The target here is an ankyrin repeat domain-containing protein from Bradyrhizobium, and the site poses a mixed chemical problem. Its helices offer K6, T34, H35, S37, F56, A57, R58 and N92. The loops add R32, G59, A60, D61, D63, W64, P65, P67, I95 and K98. A binder therefore has to satisfy positive charges, acids, small polar groups and a greasy W64/P65/P67 patch, all within one footprint. The structures and the outcomes below all come from computation: they are model predictions, and nobody has checked them at the bench.

Target sequence: MGRGAKTQLWHEAALGLMEAIARRVKATPSLRGTHLSGPFWNACHGGQLAAAQYLFARGADLDWPAPWSGQTPLDIAEQAGRSNVVAWLLENGAIHGKRSG

The binder is an antibody Fv, one heavy and one light variable domain, numbered sequentially along each chain.

Starting design: VH: DVQLQESGPSLVKPSQTLSLTCSVTGDSISNKSFSWIRKFPGNRLEYMGYVLLTGETGYNPSLKSRISITRDTSKNQYYLDLNSVTTEDTATYYCANRFLKYWGQGTLVTVSA VL: DIVLTQSPATLSVTPGNSVSLSCRASQSVDYMLHWYQQKSHESPRLLIKYASIRESGIPSRFRGRGRGTRFRLSINSVETEDFGMYFCQQDYSEIDTFGGGTKLEIK

Predicted complex (target, then binder):
Amino acid sequence: MGRGAKTQLWHEAALGLMEAIARRVKATPSLRGTHLSGPFWNACHGGQLAAAQYLFARGADLDWPAPWSGQTPLDIAEQAGRSNVVAWLLENGAIHGKRSG
Amino acid sequence: DVQLQESGPSLVKPSQTLSLTCSVTGDSISNKSFSWIRKFPGNRLEYMGYVLLTGETGYNPSLKSRISITRDTSKNQYYLDLNSVTTEDTATYYCANRFLKYWGQGTLVTVSA
Amino acid sequence: DIVLTQSPATLSVTPGNSVSLSCRASQSVDYMLHWYQQKSHESPRLLIKYASIRESGIPSRFRGRGRGTRFRLSINSVETEDFGMYFCQQDYSEIDTFGGGTKLEIK
């Protein structure tokens, strides 16, 4: 069941479902590196620090700009009030998409 | 500021191992991922491989039996070893972050008898 | 292995005119296509990431578009500092690949 795996990972990341995330990434070779950036962005949107850290360690782009808005993970975590994720993103050098400069 | 600088020999003999160092300043490499890239005469770029912050590596299949990318977080450096070089490995070698935004200045390595 | 084919190989232009550079992928890379400029004796410089997002500090005359297998980089009103090599790069696959480049030169 490889079809829709990225869509499932997207939702699991936002909800912080760590067992499901780990299982899906292990089972799906194409879910690695830059492909993890959308799910990573959504983990940050959902305030899911553990999920964000897991995906970042496996190659997600810290500053991935969402295709529909240009917002980076830092942008959306701030907008959504996710203080723990914002602190961690800043600690790791994350930048704003529209205000980086 | 993150800065990357390649160092190592400019001349290597065929069959030897090419060993290059990338020194990183302005940030710690302990939580970062990095890449090696080379540019051949004639302007062809080749992605050689990466090392993730976890230490996991991925290598270009054309180089897989010959390439090793390692790091030493205490020295804030990462390394390229390319075994059994031939004249076809003559290139400018770059280190870069994983997403290829920050690049070193490049170092020309000539493989010649 | 995802092959990126850039065309034309060389593009001669008078400053002030506009140009469009093409990059075609052998299979879909979705939006995971990036554009670089490289001048003589310099390292590559990231211009456009994820097909259409201009990197910080890149002039607005540079625009990218495309998704899937067909991508273009436009440079409106080319300036003298724009001459050099342009490369596309994909990171859809585990191991990135680059196009063969387009040389932008003065006419």
């Amino acid at each position: 069941m490889g079809r829709g795996a990225k869509t499932q990972l997207w939702h699991e990341a936002a909800l912080g479902l760590m067992e499901a995330i780990a299982r899906r990434v292990k089972a799906t070779p194409s879910l690695r590196g830059t492909h993890l950036s959308g799910p990573f962005w959504n983990a940050c949107h959902g305030g899911q620090l553990a999920a964000a850290q897991y995906l970042f360690a496996r190659g997600a782009d810290l500053d991935w700009p969402a295709p529909w808005s240009g917002q980076t993970p830092l942008d959306i975590a701030e907008q959504a009030g996710r203080s723990n994720v914002v602190a961690w993103l800043l600690e790791n050098g994350a930048i704003h998409g529209k205000r980086s400069g | 500021d993150v800065q990357l600088q390649e160092s190592g020999p400019s001349l290597v003999k065929p069959s030897q191992t090419l060993s290059l160092t990338c020194s990183v300043t302005g940030d710690s490499i302990s939580n970062k991922s990095f890449s090696w890239i080379r540019k051949f005469p004639g302007n062809r770029l080749e992605y050689m491989g990466y090392v993730l912050l976890t230490g996991e590596t991925g290598y270009n299949p054309s180089l897989k039996s010959r390439i090793s990318i390692t790091r030493d977080t205490s020295k804030n450096q990462y390394y390229l070893d390319l075994n059994s070089v031939t004249t076809e490995d003559t290139a400018t070698y770059y280190c870069a972050n994983r997403f290829l935004k920050y690049w070193g200045q490049g170092t020309l390595v000539t493989v010649s008898a | 292995d995802i092959v990126l084919t850039q065309s034309p190989a060389t593009l001669s232009v008078t400053p002030g005119n506009s140009v469009s550079l093409s990059c075609r992928a052998s299979q879909s890379v979705d939006y995971m296509l990036h554009w670089y400029q490289q001048k003589s004796h310099e390292s590559p410089r990231l211009l456009i990431k994820y097909a259409s997002i201009r990197e910080s500090g890149i002039p607005s005359r540079f625009r990218g578009r495309g998704r899937g297998t067909r991508f273009r980089l436009s440079i409106n009103s080319v300036e003298t500092e724009d001459f050099g090599m342009y490369f596309c790069q994909q990171d859809y696959s585990e191991i990135d690949t680059f196009g063969g480049g387009t040389k932008l030169e003065i006419k």

In the starting model, heavy L52, L53 and T54 (CDR-H2) covered target R58, F56 and A57, while heavy F99 (CDR-H3) sat on D61. On the light side, Y31 and Y50 covered the W64/proline patch, M32, D91 and Y92 met T34 and H35, and E94 paired with R32. Each mutant below was built on the best design so far and compared with it.

### Mutant 1: light M32Y + light I53V

What light M32Y + light I53V produced, where the target is concerned, was tighter predicted binding. Light position 32 (CDR-L1) lay against target T34 and H35 both before and after. Light position 53 (CDR-L2) went from a marginal touch on P65 to real packing. The H-bond from light D91 to T34 disappeared. Tyrosine may suit the T34/H35 spot because it pairs an aromatic ring with a polar hydroxyl, but the two mutations came together, so neither can claim the gain. Both were carried forward.

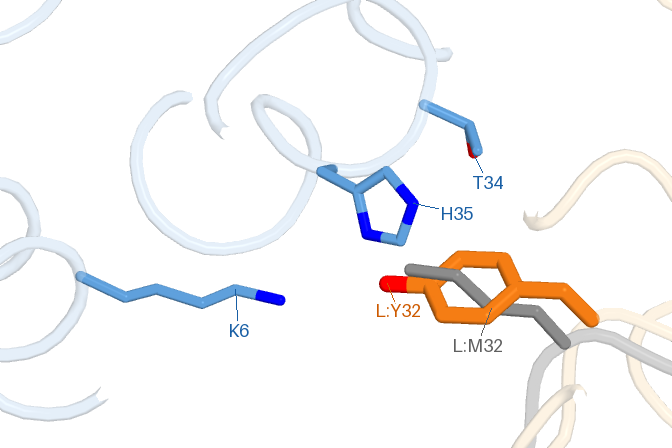
Close-up of light M32Y near target K6, T34 and H35, with the old side chain in gray, the new one in orange and the target's residues in blue. Here and below, any dashes link polar atoms that lie close in one sampled model; only those that persist from model to model count as bonds in the text.

### Mutant 2: light D91S

With light D91S on board, the binder's affinity for the target was predicted to hold steady. Light D91, in CDR-L3, had packed against target T34; the shorter S91 only grazed it. Since the loss of that contact cost nothing visible, D91 was probably contributing little there. The best design so far kept D91.

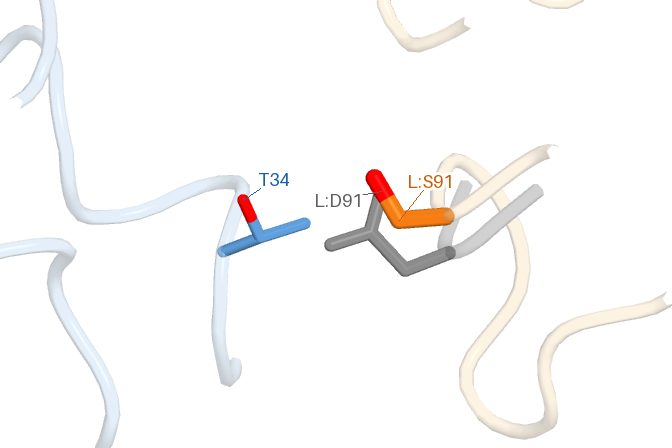
Close-up of light D91S beside target T34.

### Mutant 3: light Y92L

For the light Y92L variant, predicted affinity for the target fell a long way relative to the best design so far. This is awkward to explain from position 92 (CDR-L3) itself: leucine kept both the backbone H-bond to target H35 and the packing on it. The visible loss was next door, where light Y32 no longer packed on H35. Swapping a polar aromatic for a purely greasy side chain may have suited this polar spot poorly, but the contacts don't settle it. Y92 stayed.

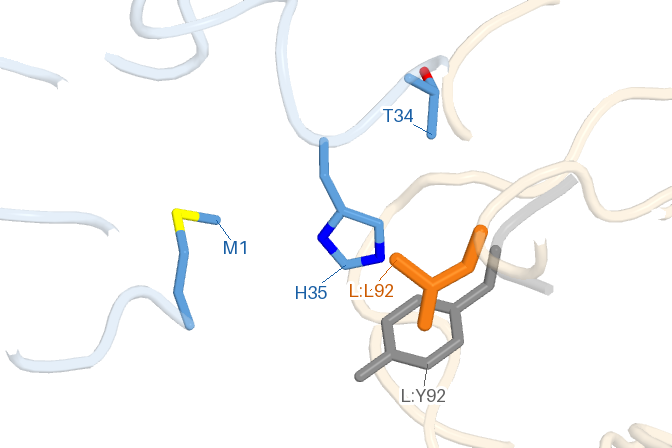
Close-up of light Y92L near target M1, T34 and H35.

### Mutant 4: light Y32F + light Y92M

Flag on light Y32F + light Y92M: a large affinity loss was predicted. In the best design so far, light Y32 packed on target T34 and H35, and light Y92 held H35 through packing and a backbone H-bond. The model could not place this mutant reliably, so there are no new contacts to read. Both mutations removed a hydroxyl from a polar neighborhood, which may have hurt, though the pair can't be separated. Neither was kept.

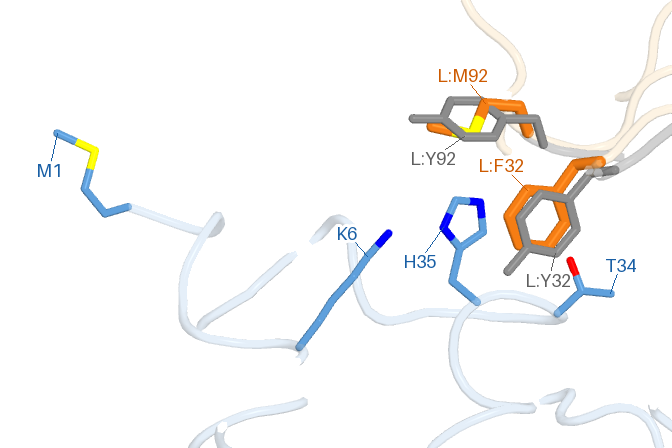
Close-up of light Y32F and light Y92M near target M1, K6, T34 and H35.

### Mutant 5: light Y50P

What light Y50P produced, where the target is concerned, was weaker predicted binding. Light Y50 (CDR-L2) had H-bonded to target D61 and packed on D61, W64 and P65. Proline still packed on W64 and P65, and added P67, but the D61 H-bond was gone. The whole pose shifted too: light Y32 gained an H-bond to the backbone of H35 but stopped packing on T34, and light Y92 came off H35. A likely reason is that proline has no polar group to offer D61. Y50 was retained.

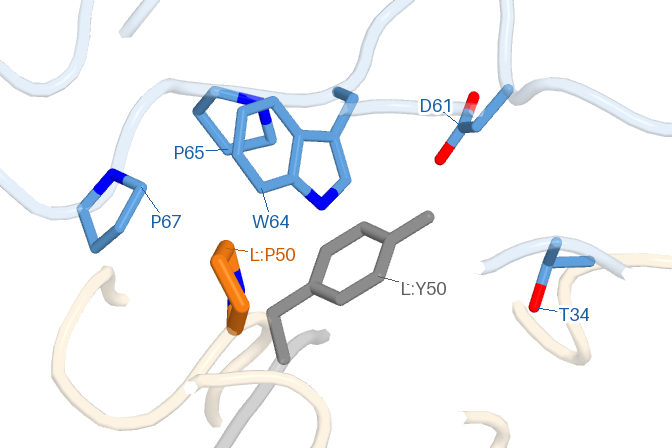
Close-up of light Y50P near target T34, D61, W64, P65 and P67.

### Mutant 6: heavy N31D + heavy K101D

If the binder carried heavy N31D + heavy K101D, its affinity for the target was predicted to fall sharply. Heavy N31 (CDR-H1) had H-bonded to target N92, while heavy K101 (CDR-H3) only just reached I95. No trustworthy pose came out for the mutant, so its contacts are unknown. Together the mutations added two negative charges and removed a positive one, at an edge where the target showed neutral N92 and I95; that swing may have been the problem. Which mutation mattered more is open, and neither was kept.

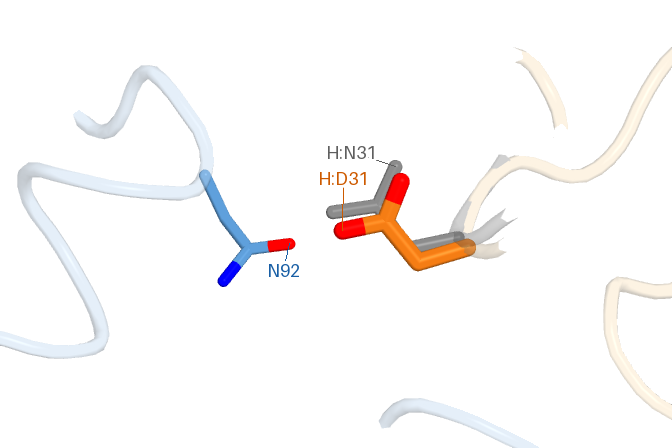
Close-up of heavy N31D, laid onto the earlier design's pose, near target N92.

### Mutant 7: heavy F99N + light E94D

For the heavy F99N + light E94D variant, predicted affinity for the target dropped relative to the best design so far. Heavy F99 (CDR-H3) had packed on target A60 and D61, whereas N99 made only slight contact with D61. Light D94 (CDR-L3) kept both the packing and the salt bridge with R32 that E94 had made. R32 even picked up an H-bond from heavy Y50 and a salt bridge from heavy E56. The lost bulk at 99 is the more visible deficit, but the mutations were paired. Neither went forward.

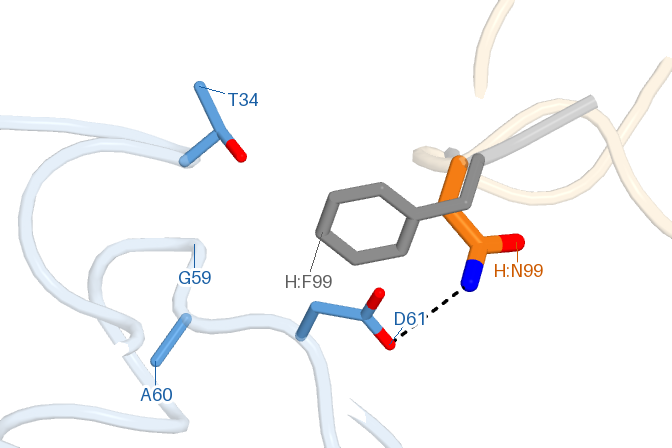
Close-up of heavy F99N near target T34, G59, A60 and D61.

### Mutant 8: heavy L53Y + light Y32M

Flag on heavy L53Y + light Y32M: a large affinity loss was predicted. Heavy L53 (CDR-H2) had packed on target F56 and A57, and light Y32 on T34 and H35. The mutant had no dependable modelled pose, so the new contacts can't be described. Tyrosine is much bulkier than leucine and may have been too big beside F56 and A57, while M32 undid one of the mutations adopted in mutant 1. The shares of blame can't be split. L53 and Y32 both stayed.

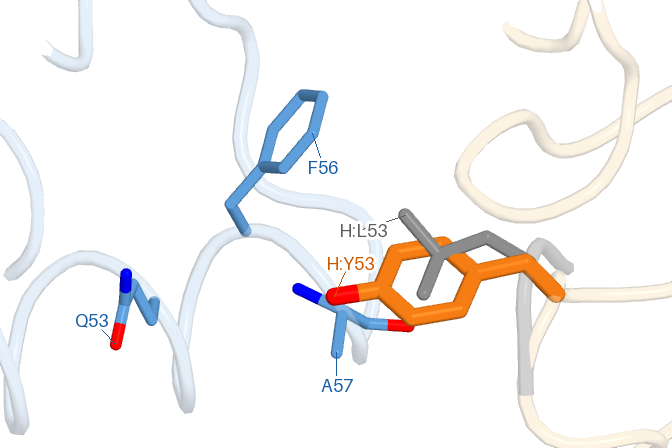
Close-up of heavy L53Y near target Q53, F56 and A57.

### Mutant 9: heavy L52I + light Y31E

What heavy L52I + light Y31E produced, where the target is concerned, was much weaker predicted binding. Heavy L52 (CDR-H2) had packed on target R58, and light Y31 (CDR-L1) on W64 and P67. Again the model offered no pose worth reading. Leucine to isoleucine is a mild change, whereas Y31E put a charge where an aromatic ring had met a greasy patch, so the second looks the likelier culprit. This pair alone doesn't prove it. Both positions reverted.

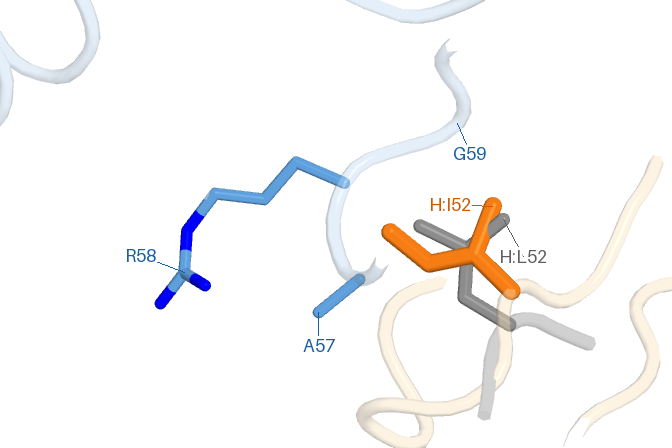
Close-up of heavy L52I near target A57, R58 and G59.

### Mutant 10: light Y31R

With light Y31R in place, the binder's affinity for the target was predicted to fall sharply. This mutation stood alone, so the drop belongs to it. Light Y31 had packed on target W64 and P67; with arginine there, the complex could not be modelled with confidence. The probable reason is that a charged, non-aromatic side chain is a poor replacement for a ring against tryptophan and proline. Y31 was kept.

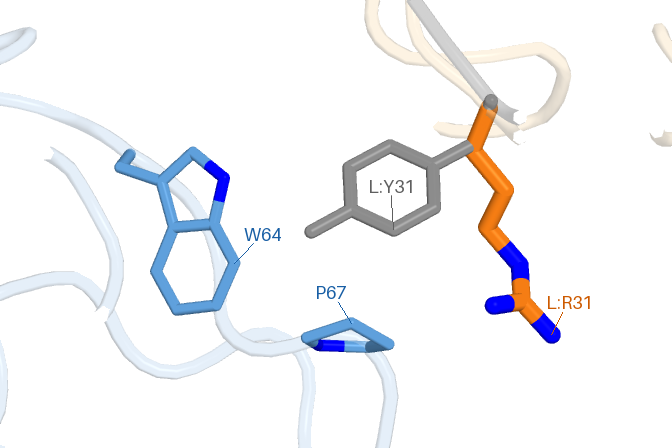
Close-up of light Y31R near target W64 and P67.

### Mutant 11: heavy F34W

For the heavy F34W variant, predicted affinity for the target rose relative to the best design so far. Heavy position 34 is in CDR-H1, but neither the phenylalanine nor the tryptophan made steady contact with the target. Elsewhere, light Y32 gained an H-bond to K6 and heavy N31 lost its H-bond to N92. Any benefit must be indirect, perhaps through how the larger ring fills space within the antibody, and the contacts don't really explain it. W34 was carried forward.

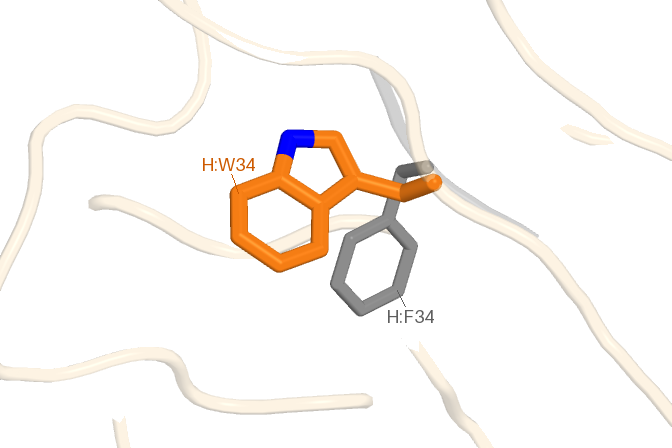
Close-up of heavy F34W, with no target residue close enough to be drawn.

### Mutant 12: heavy K32R + light Y50R

Flag on heavy K32R + light Y50R: a large affinity loss was predicted. The side chain of heavy K32 (CDR-H1) had H-bonded to the backbone of target N92, and light Y50 had H-bonded to D61 while packing on W64 and P65. No firm pose emerged for the mutant. Arginine at 50 brings a charge opposite to D61's but gives up the aromatic ring beside W64 and P65, which may be a bad trade. K32R muddies the reading, and both mutations were dropped.

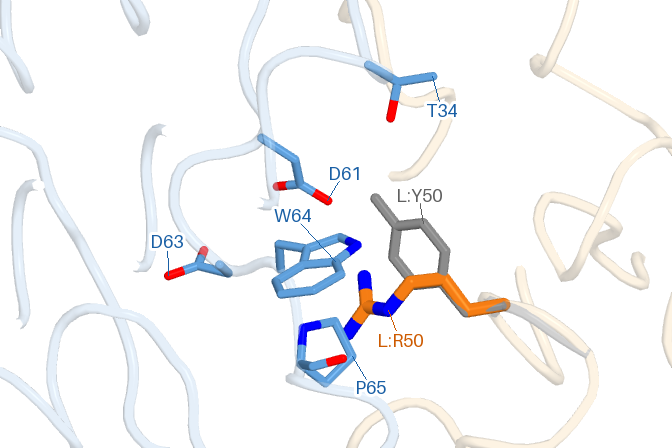
Close-up of light Y50R, laid onto the earlier design's pose, near target T34, D61, D63, W64 and P65.

### Mutant 13: heavy F99N + light E94D

What heavy F99N + light E94D produced, where the target is concerned, was weaker predicted binding. This was the pair from mutant 7, now tested alongside heavy W34. Heavy N99 again swapped packing on target A60 and D61 for a faint touch on D61, and light D94 again kept its packing and salt bridge with R32. Light Y32 lost its H-bond to K6. The new background didn't rescue the pair, and the shrunken contact at 99 remained the plainest suspect. F99 and E94 stayed.

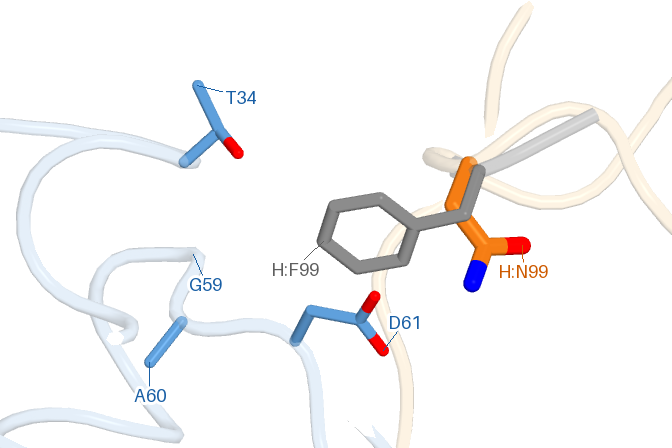
Close-up of heavy F99N, in the later background, near target T34, G59, A60 and D61.

### Mutant 14: heavy F99S

With heavy F99S alone, the binder's affinity for the target was predicted to fall sharply. Here position 99 was isolated. Phenylalanine had packed on target A60 and D61; serine made no steady contact with the target at all. Serine is probably just too small to replace the lost ring. F99 stayed.

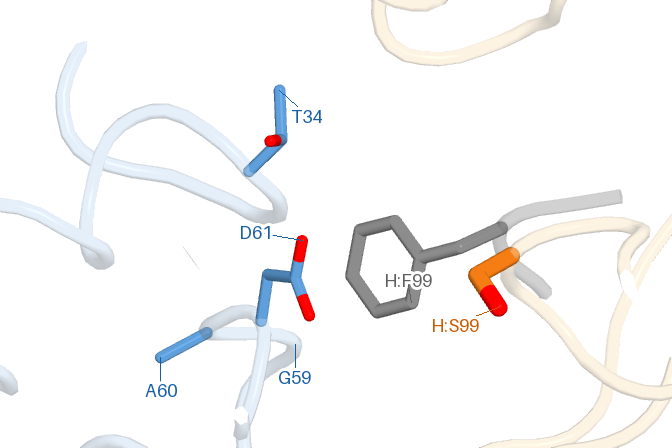
Close-up of heavy F99S near target T34, G59, A60 and D61.

### Mutant 15: heavy L53V + light Y92D

For the heavy L53V + light Y92D variant, predicted affinity for the target rose relative to the best design so far. Heavy V53 kept its packing on target A57 but gave up F56. Light D92 made backbone H-bonds to R32 and H35, and its side chain H-bonded to H35. Light D91 packed on T34 again, while light Y31 came off W64. An acidic side chain plausibly suits a spot beside H35 and the positive R32, though the gain belongs to the pair. Both were carried forward.

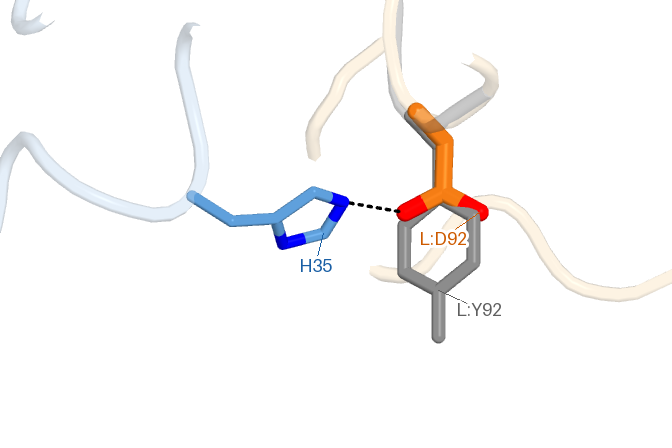
Close-up of light Y92D near target H35.

### Mutant 16: light E55D

Flag on light E55D: a probable no-op for affinity, by prediction. Light E55 (CDR-L2) had only brushed target K98, and the shorter D55 made no steady contact. Light Y31 packed on W64 again. Keeping the same charge at a position that hardly met the target would be expected to change little. E55 stayed.

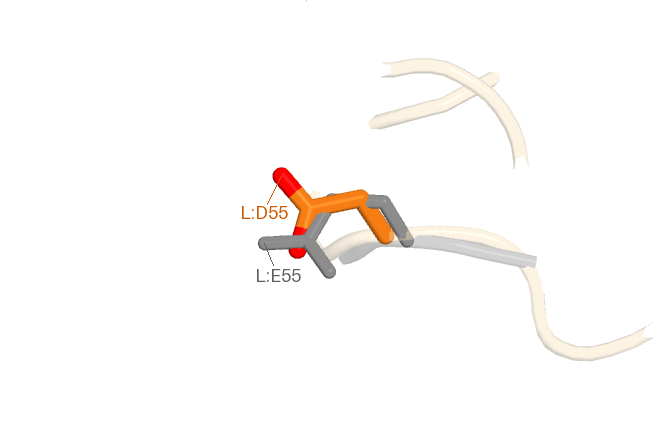
Close-up of light E55D, with no target residue close enough to be drawn.

### Mutant 17: heavy T54S + heavy F99T

What heavy T54S + heavy F99T produced, where the target is concerned, was weaker predicted binding. Heavy S54 (CDR-H2) gained H-bonds to the backbone of target A57, from its side chain and its own backbone, but no longer packed on R58. Heavy T99 held D61 and lost A60. Heavy E56 also formed a salt bridge with R58, so added polar contacts did not make up the difference. The smaller side chain at 99 may be why, with T54S as a confounder. Neither was kept.

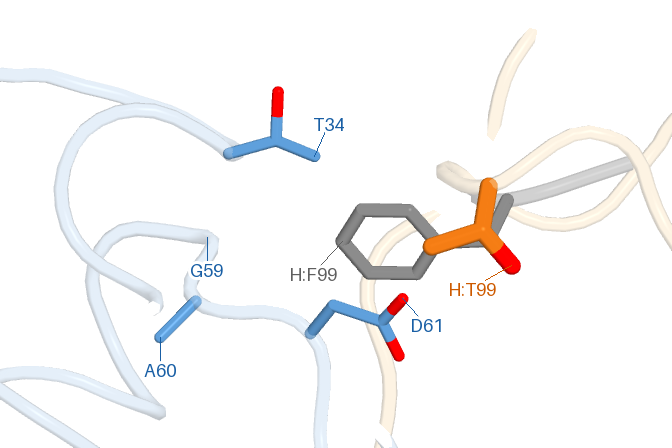
Close-up of heavy F99T near target T34, G59, A60 and D61.

### Mutant 18: light D91Q

With light D91Q, the binder's affinity for the target was predicted to hold steady. Light D91 had packed on target T34, and Q91 merely skimmed it. As with D91S, neither the negative charge nor this contact seems to carry much weight. D91 stayed.

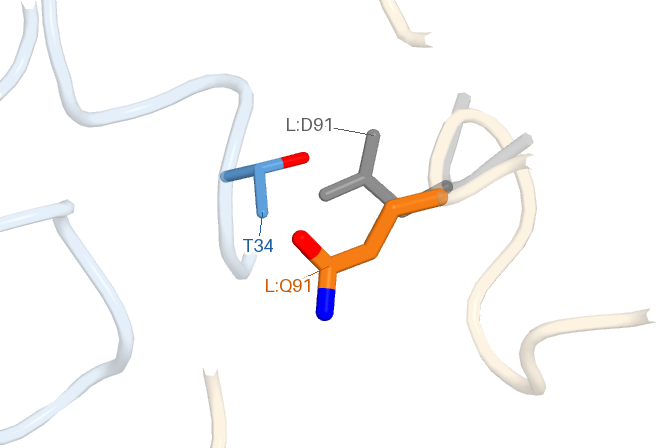
Close-up of light D91Q beside target T34.

### Where it ended up

The overall best was therefore mutant 15, which carried heavy F34W and L53V with light M32Y, I53V and Y92D. It was predicted to bind far better than the starting design.

Final design: VH: DVQLQESGPSLVKPSQTLSLTCSVTGDSISNKSWSWIRKFPGNRLEYMGYVLVTGETGYNPSLKSRISITRDTSKNQYYLDLNSVTTEDTATYYCANRFLKYWGQGTLVTVSA VL: DIVLTQSPATLSVTPGNSVSLSCRASQSVDYYLHWYQQKSHESPRLLIKYASVRESGIPSRFRGRGRGTRFRLSINSVETEDFGMYFCQQDDSEIDTFGGGTKLEIK

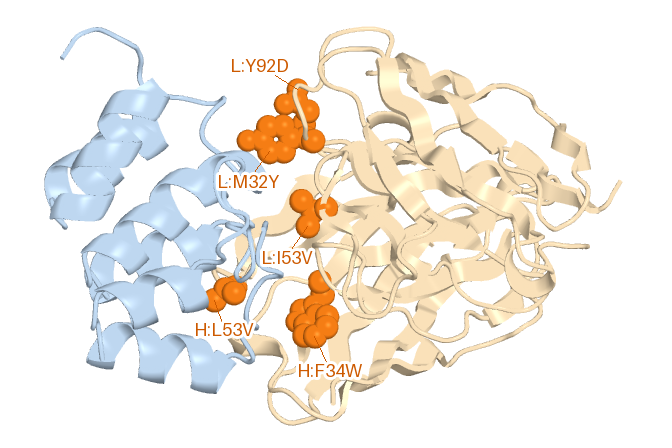
The whole final complex, with the target in pale blue, the binder in pale orange and the side chains that differ from the start as orange spheres.

### What this target wants from a binder

The predictions favor aromatic side chains at three positions. Heavy 99 wants a large ring against target A60 and D61: serine alone was far worse, and asparagine and threonine lost ground in pairs. Light 50 wants tyrosine, which joins an H-bond to D61 with packing on W64 and P65; proline alone fell short, as did arginine in a pair. Light 31 wants an uncharged ring near P67 and W64, since arginine alone failed badly and glutamate did so in a pair.

Around T34 and H35, tyrosine at light 32 looks best, though every test there was paired. At light 92, aspartate near H35 and R32 is favored, again from a pair, while leucine alone was a clear step down. Heavy 53 seems to prefer a modest greasy side chain such as valine beside A57, and bulky tyrosine is a risk; both readings come from pairs. Heavy 34 favors tryptophan for reasons the contacts don't show.

Light 91 and light 55 look tolerant, so they are places to adjust other properties. Avoid shrinking heavy 99, putting charge at light 31, or adding acids together at heavy 31 and 101. Light R54 still sits near the like-charged K98 in the final model, and no mutant tested it.